The surface this nanobody covers on its target, a cytoplasmic protein from Pleomorphomonadaceae, centres on a tyrosine-rich loop, bordered by strands that mix charged and polar side chains and by helices that present tryptophans. All the structures and binding outcomes here are computed predictions, and none has been measured.

Target sequence: MRLAFALLALSCSTVMAAAGEIPACDDASVLSTLSSRQAWAEAHTWKDGVTIAALDRVGERRLVTEGFSSIDRRYCAARAELTASRPTALYYVVSANEGFAGYGWNVEFCLSGHDPYYVYGNDCQVLK

Starting nanobody: QLQLVESGGGLVQAGGSLRLSCTASGRTNNMGWFRQGPGKEREFVATIDFWGDATYYADSVKGRFTISRDNAKNTLYLQMNSLKSEDTAVYYCAAQSVNSRSGSLYDYWGKGTRVTVSS

This is the structural model for those sequences.
């Protein structure tokens, strides 16, 4: 029984990202990570009931692939339906994850109206 | 546990300049400067992304202050020019950790460095 499930789990590891290429804005793993990180932040930090219930209108705003030492970055936006709050814009950047273990990429995000400490400037400006 | 240590504060006359530094004990993501003047709440001053490509400034400091970073030294800077008495405050360095799950939160804060602008 467990050997069959283990074999299925190994087959799930065939998710392919091209070497040196970062995920698209609508990549399922990226969207899942955004939802999971907001849920964790709500449960452990904010405790204000705000989680991502749905994401739609996903789009790329710009792509940065400059220079020899530049790290590729993809600037994305989506509409986020939130629990316990009005829908708002979500801005996020997918980047190559230099020197960190994982999927070879990282994501940062900002929910418009939900950055009270200006981590991303005024109204997510730094991620736009 | 990441530590942030500010330096470069001091007494300066109005119209003068100071450069603040903040050294982090490890790699950070976004970083920023905040300040708290006498009898006031802590207020935002400036932020910079990890890449140094995007910056944002509070209106009260635009054109006078410049945020920058040197990731090879894990150091954040604030160049403060044309200082005014209203700039008198304790200035705090803030950093988002690379593994922060909190999203829009500065996870680490320095103890601050005092800037006094005399008229």

Numbering runs sequentially along each chain and follows no antibody scheme. Each variant places one mutation in the running best, initially the starting nanobody, and is compared with it. CDR1, CDR2 and CDR3 are the binder's three recognition loops.

## Variant 1: D49N

Does D49N reduce binding to the target? No, it is predicted to increase it. In CDR2, both the aspartate and the asparagine rest against target V126. Elsewhere, binder L105 gains contact with target T45, while binder Y106 loses a hydrogen bond to the backbone of target Y118. The mutation keeps the shape and removes the charge, which plausibly suits a position beside a nonpolar valine. D49N is carried forward.

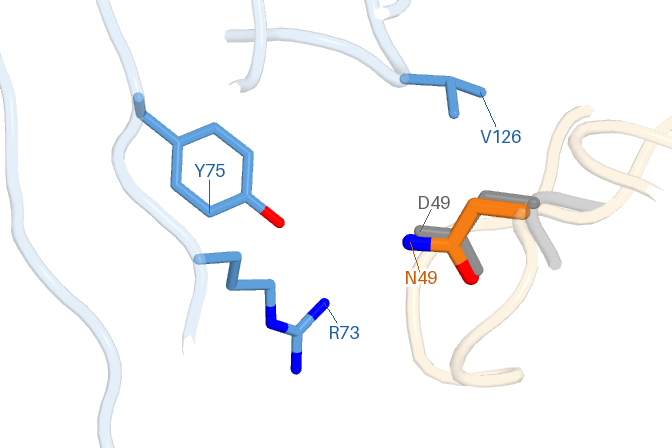
D49N, with the old side chain in gray, the new one in orange, and target R73, Y75 and V126 in blue. Throughout, dashed lines are the polar contacts of just the one model drawn; the text follows the consensus of the predictions, so the two can differ.

## Variant 2: N30R

In which direction does N30R shift affinity? Downward; predicted affinity drops. N30, in CDR1, hydrogen-bonds to the backbone of target V119 and lies against target Y120. Arginine keeps both contacts and adds a salt bridge to target E108, but binder N29 loses its hydrogen bond to target N106, and binder N49 leaves target V126. The longer side chain may unsettle its neighbours by more than the bridge repays. N30 stays.

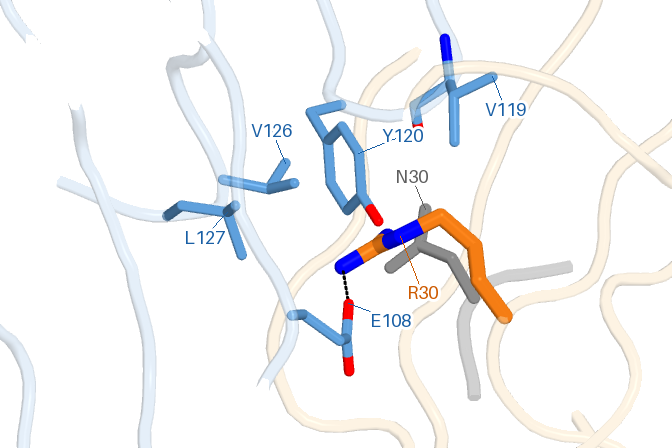
N30R beside target E108, V119, Y120 and V126.

## Variant 3: S104E

What would you expect S104E to do to binding strength, if anything? It is predicted to weaken it. S104, in CDR3, sits against target D115. Glutamate also reaches target F109, C110 and Y120 and hydrogen-bonds to the backbone of target L111. These additions may be outweighed by the cost of enclosing a negative charge next to an aspartate. The running best keeps serine.

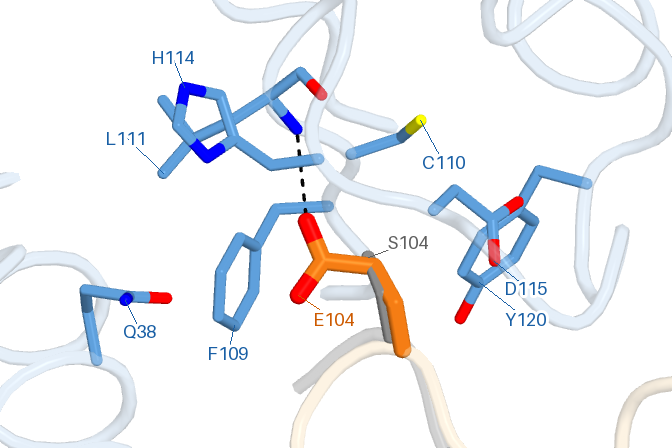
S104E among target F109, C110, L111, D115 and Y120.

## Variant 4: W51K

Does W51K reduce binding? Yes, predicted binding falls. The CDR2 tryptophan lies across target R73, V93 and S95, whereas lysine only grazes R73. In CDR1, binder N29 and N30 form hydrogen bonds to target E108 and lose those to target N106 and the V119 backbone. A broad ring probably covers this strand surface better than a thin chain bearing the same charge as R73. W51 stays.

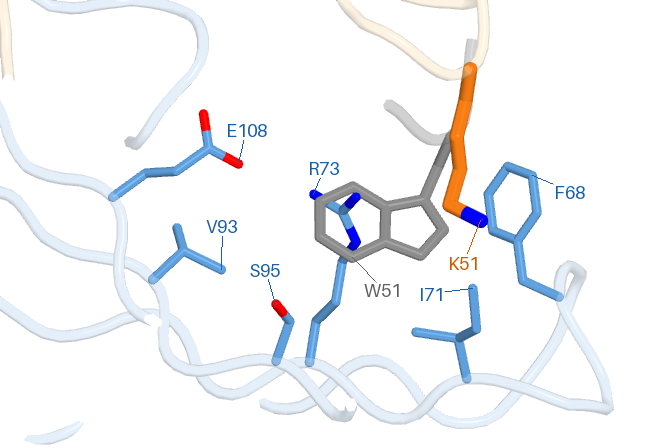
W51K with target R73, V93, S95 and E108.

## Variant 5: R27L

Which way does R27L move affinity? Neither way; predicted affinity is about the same. In the running best, this CDR1 arginine only brushes target I71, A96, N97 and E98, and leucine makes no lasting contact. Binder N29 switches its hydrogen bond from target N106 to E108, and binder Y106 gains contact with target Y117. Position 27 appears peripheral, and the mutation is not kept.

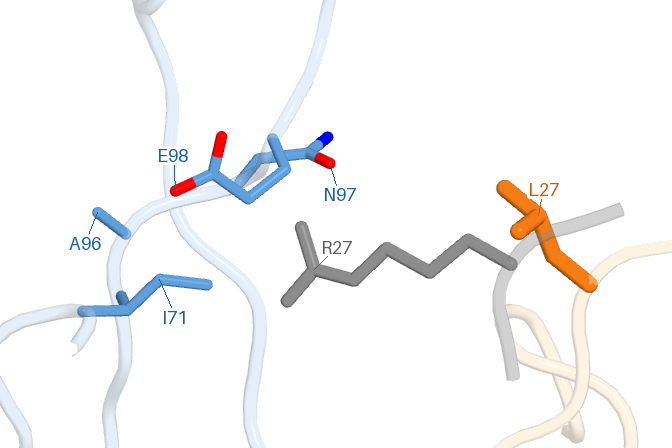
R27L near target I71, A96, N97 and E98.

## Variant 6: W51Q

What should W51Q do to the strength of binding? Weaken it, according to the prediction. Glutamine touches target R73 and hydrogen-bonds to it, but gives up the tryptophan's contacts with target V93 and S95. Binder N30 also loses its bond to the target V119 backbone. Since a neutral residue falls short too, lost ring surface seems a better explanation at this position than charge alone. The running best is unchanged.

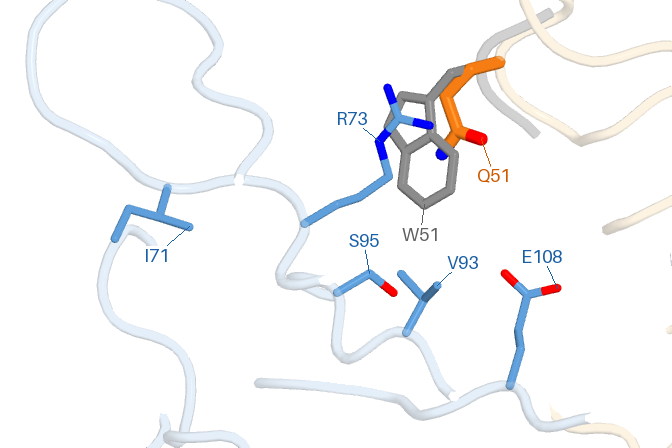
W51Q with target R73, V93 and S95.

## Variant 7: N99W

Does N99W reduce binding to the target? No, computed binding improves. N99, in CDR3, hydrogen-bonds to target R37 and, through its own backbone, to target N106. Tryptophan exchanges these bonds for contact with target Y103. Exposed hydrogen bonds compete with water, so covering an aromatic surface may be worth more here. N99W joins D49N in the running best.

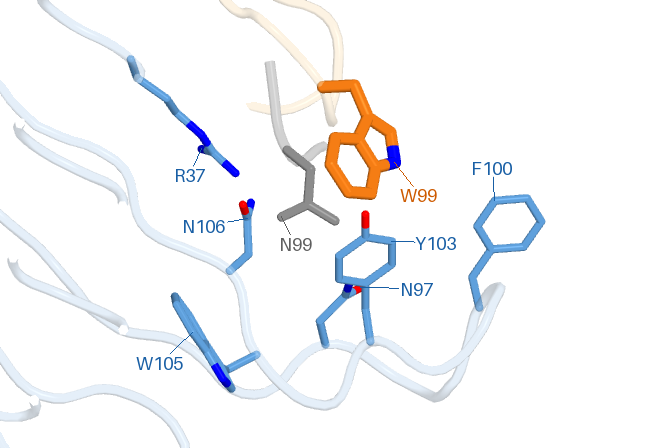
N99W among target R37, F100, Y103 and N106.

## Variant 8: Y106V

In which direction does Y106V shift affinity? Sharply downward, the prediction says. Y106, in CDR3, leans on target V119 in the tyrosine-rich loop. With valine, the binder cannot be placed reliably on the target, so there are no new contacts to compare. A short, branched side chain may fail to reach the loop or to support the shape of CDR3. Tyrosine stays.

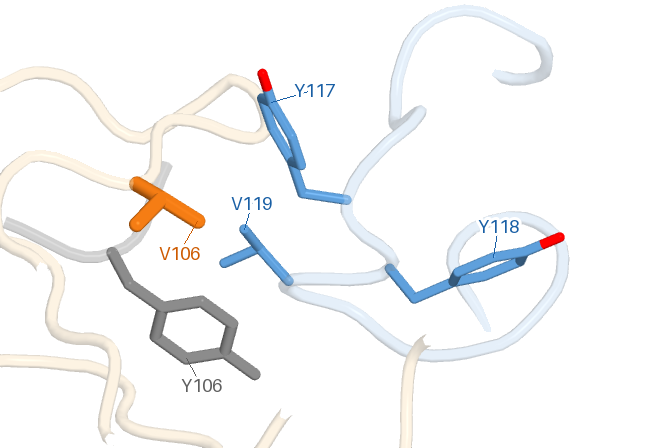
Y106V with target Y117, Y118 and V119.

## Variant 9: R101S

What would you expect of R101S? Binding is predicted to weaken. Both arginine and serine at this CDR3 position contact target W40, so the contacts alone do not explain the difference. Arginine can lay a long side chain and a positive charge against an aromatic ring, and serine presumably offers less. R101 is retained.

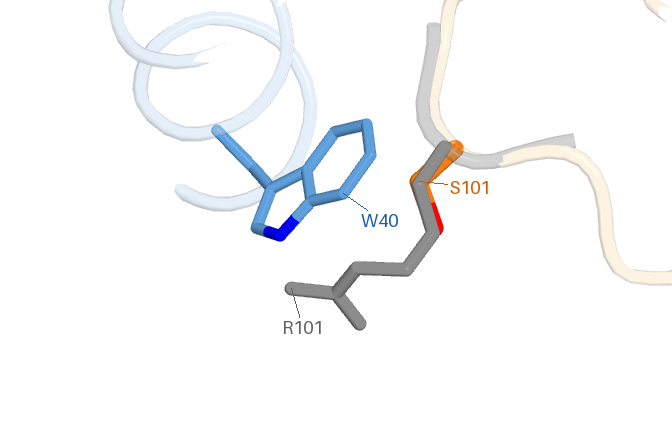
R101S beside target W40.

## Variant 10: S102T

Does S102T reduce binding? No, predicted binding holds. Serine and threonine at this CDR3 position both skim the target's helical residues W40, A41, T45 and W46. The hydroxyl is preserved, and the extra methyl group seems neither to clash nor to fill a useful space. The running best keeps S102.

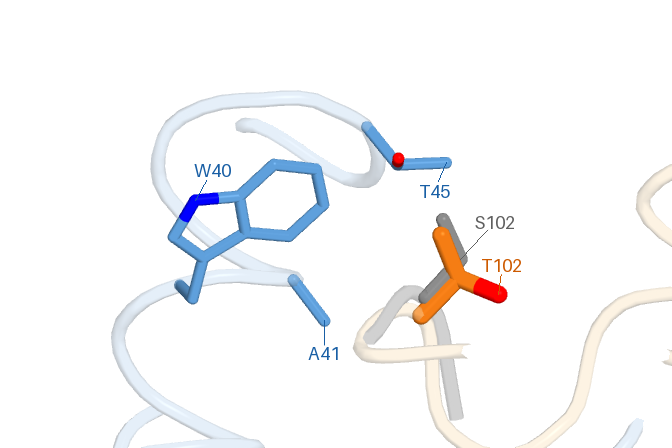
S102T near target W40, A41 and T45.

## Variant 11: L105F

Which way does L105F shift affinity? Upward; modelled affinity rises. Leucine, in CDR3, nestles against target T45, W46 and Y117, and phenylalanine has the same partners. The gain therefore probably reflects the quality of the fit, with a larger, flat ring suiting a site lined by aromatics. L105F is carried forward with D49N and N99W.

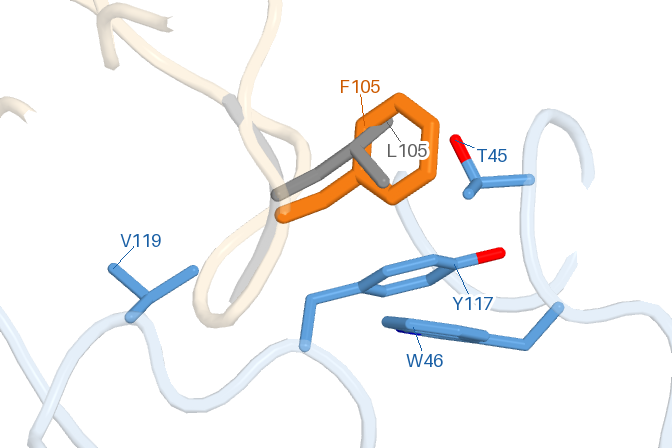
L105F among target T45, W46, Y117 and V119.

## Variant 12: W51M

What does W51M do to binding strength, if anything? It is expected to weaken it greatly. The CDR2 tryptophan covers target R73 and S95, while methionine meets target S69 and I71 instead. Being hydrophobic is apparently insufficient, and the strand surface seems to need the breadth and rigidity of the ring. W51 stays.

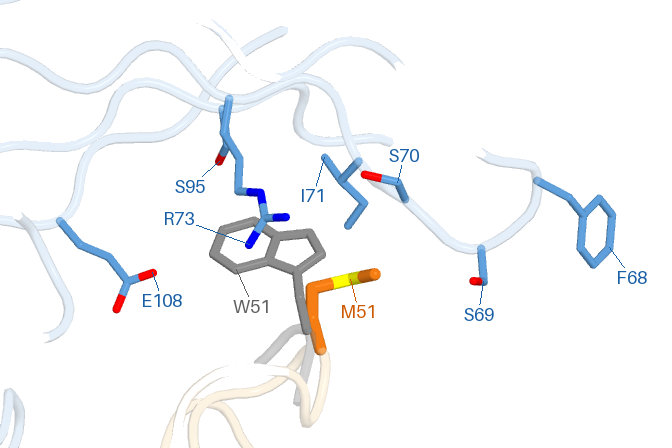
W51M with target S69, I71, R73 and S95.

## Variant 13: N30R

Does N30R reduce binding now that the binder carries W99 and F105? Yes, and the predicted loss is large. Arginine again bridges to target E108 while keeping the asparagine's contacts with target V119 and Y120. This time binder A54 parts from target V126, and binder Q96 loses its hydrogen bond to target Y120. In both backgrounds the salt bridge comes with losses nearby, suggesting that there is too little room for arginine. The mutation is dropped.

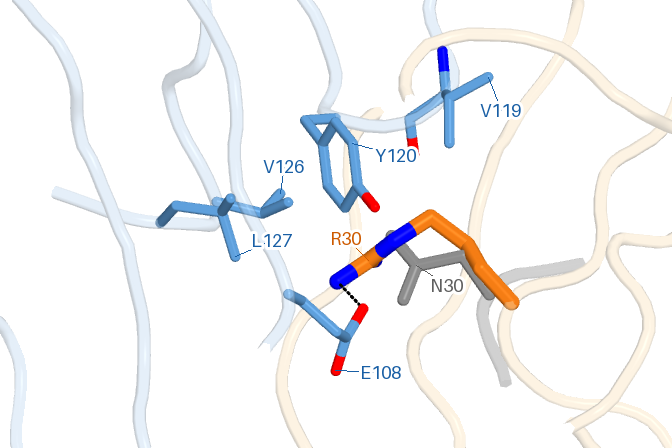
N30R with target E108, V119, Y120 and V126.

## Variant 14: R101G

In which direction does R101G move affinity? Downward; computed affinity falls. Arginine rests on target W40, whereas glycine has only faint contact with target V107 and F109. Binder S102 loses a hydrogen bond to target T45, although binder framework residue F34 gains contact with target Y117. As with serine, the likely cost is the loss of a long side chain over W40, and glycine may also loosen CDR3. R101 stays.

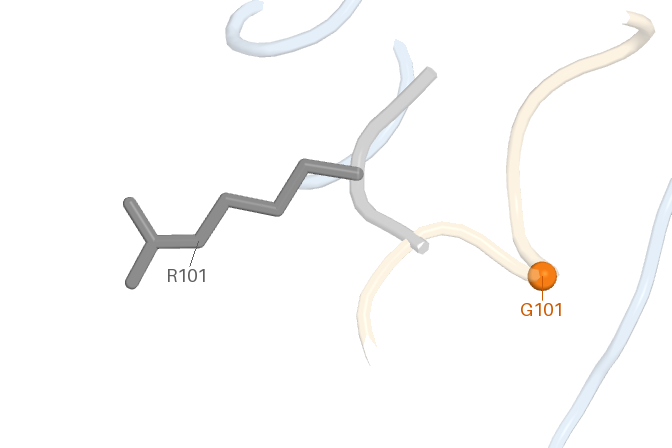
R101G, with the old binder laid onto the new pose and no target residue close enough to be drawn.

## Variant 15: T47M

What would you expect T47M to do to binding? Probably nothing, as the prediction is about level. T47, at the start of CDR2, hydrogen-bonds to the backbone of target V119, and methionine instead lies against target G121 and V126. Three binder residues also lose contacts: N30 with target Y120, S102 with target T45, and F105 with target Y117. The new nonpolar contact may roughly offset these losses. Threonine is kept.

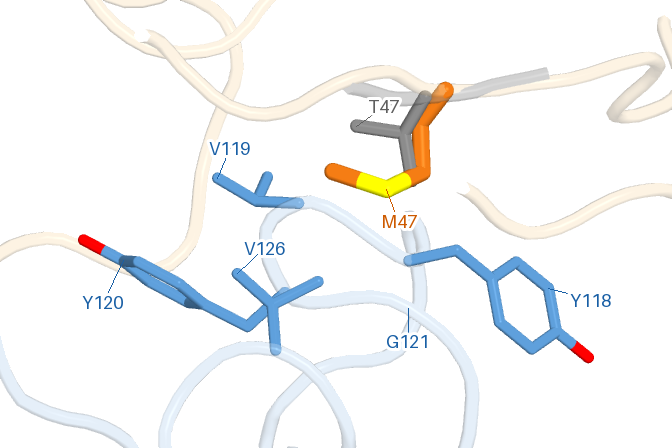
T47M beside target V119, G121 and V126.

## Variant 16: W51K

Does W51K reduce binding with W99 and F105 in place? Yes, predicted binding drops steeply. Lysine leaves the tryptophan's site on target R73 and S95 to form a salt bridge with target D72 and touch target E98. Binder N30 trades its bond to the target V119 backbone for bonds to target E108 and Y120, and binder Q96 loses its bond to Y120. New polar contacts again seem unable to replace the ring. The running best stands.

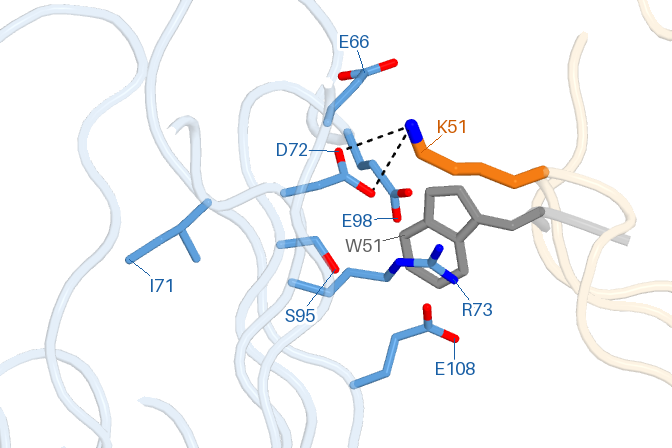
W51K with target D72, R73, S95 and E98.

## Variant 17: Y106D

Which way does Y106D shift affinity? Far downward, by prediction. In the running best, this CDR3 tyrosine contacts target Y117 and V119. The aspartate variant yields no trustworthy arrangement of the complex, so its contacts cannot be read. A charge is probably unwelcome on this surface, but nonpolar valine also fares badly, pointing to the missing ring as the shared cause. Y106 stays.

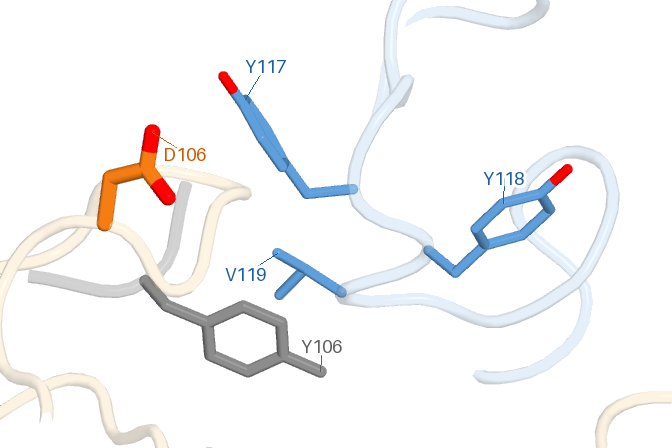
Y106D laid onto the earlier design's pose, with target Y117, Y118 and V119.

## Variant 18: T55S

What should T55S do to the strength of binding? Little or nothing is predicted to change. T55, in CDR2, has only glancing contact with target Q125, and serine has no consistent partner. Binder S102 loses its hydrogen bond to target T45 without evident cost. The threonine's methyl group appears to matter little, and the mutation is not carried forward.

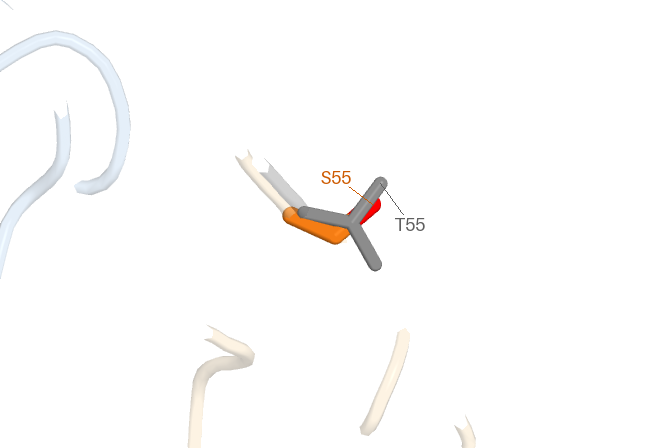
T55S, with no target residue close enough to be drawn.

## What this target wants from a binder

The best design overall carries D49N, N99W and L105F. It is predicted to bind far better than the starting nanobody, and its interface is modelled with confidence.

Final sequence: QLQLVESGGGLVQAGGSLRLSCTASGRTNNMGWFRQGPGKEREFVATINFWGDATYYADSVKGRFTISRDNAKNTLYLQMNSLKSEDTAVYYCAAQSVWSRSGSFYDYWGKGTRVTVSS

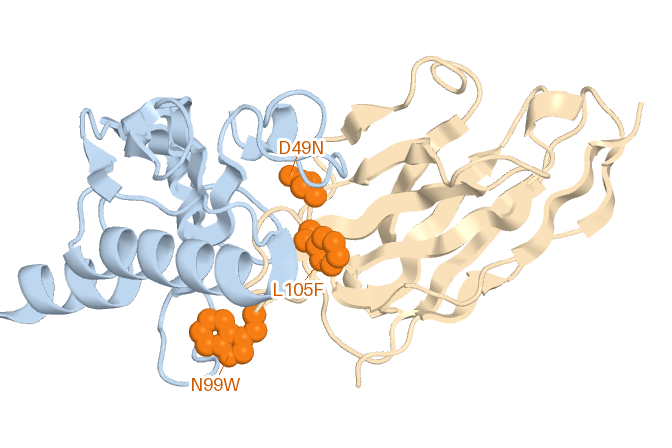
The whole final complex, with the target in pale blue, the binder in pale orange, and the side chains that differ from the start as orange spheres.

The predictions favor large aromatic side chains at four binder positions. W51 covers target R73 and S95, Y106 meets target Y117 and V119, and F105 fits among target T45, W46 and Y117. W99 lies against a target aromatic, Y103 when first introduced and F100 in the final complex. A long side chain is also favored at binder position 101, where arginine rests on target W40.

Near the target's tyrosine-rich loop, the predictions favor compact, neutral polar residues: asparagine at binder positions 30 and 49, and serine at 104. Binder N30 and T47 hydrogen-bond to the target V119 backbone, though methionine does about as well at 47. Binder Q96 bonds to target Y120 and binder D53 bridges to target R73, but no variant tests either position. Positions 27, 55 and 102 tolerate the mutations tried without gaining from them.

The changes to avoid, by these predictions, are removing the rings at 51 and 106, shortening 101, and placing a long charged side chain at 30 or 104. An added salt bridge or hydrogen bond should be weighed against the aromatic contact it replaces and the neighbours it disturbs.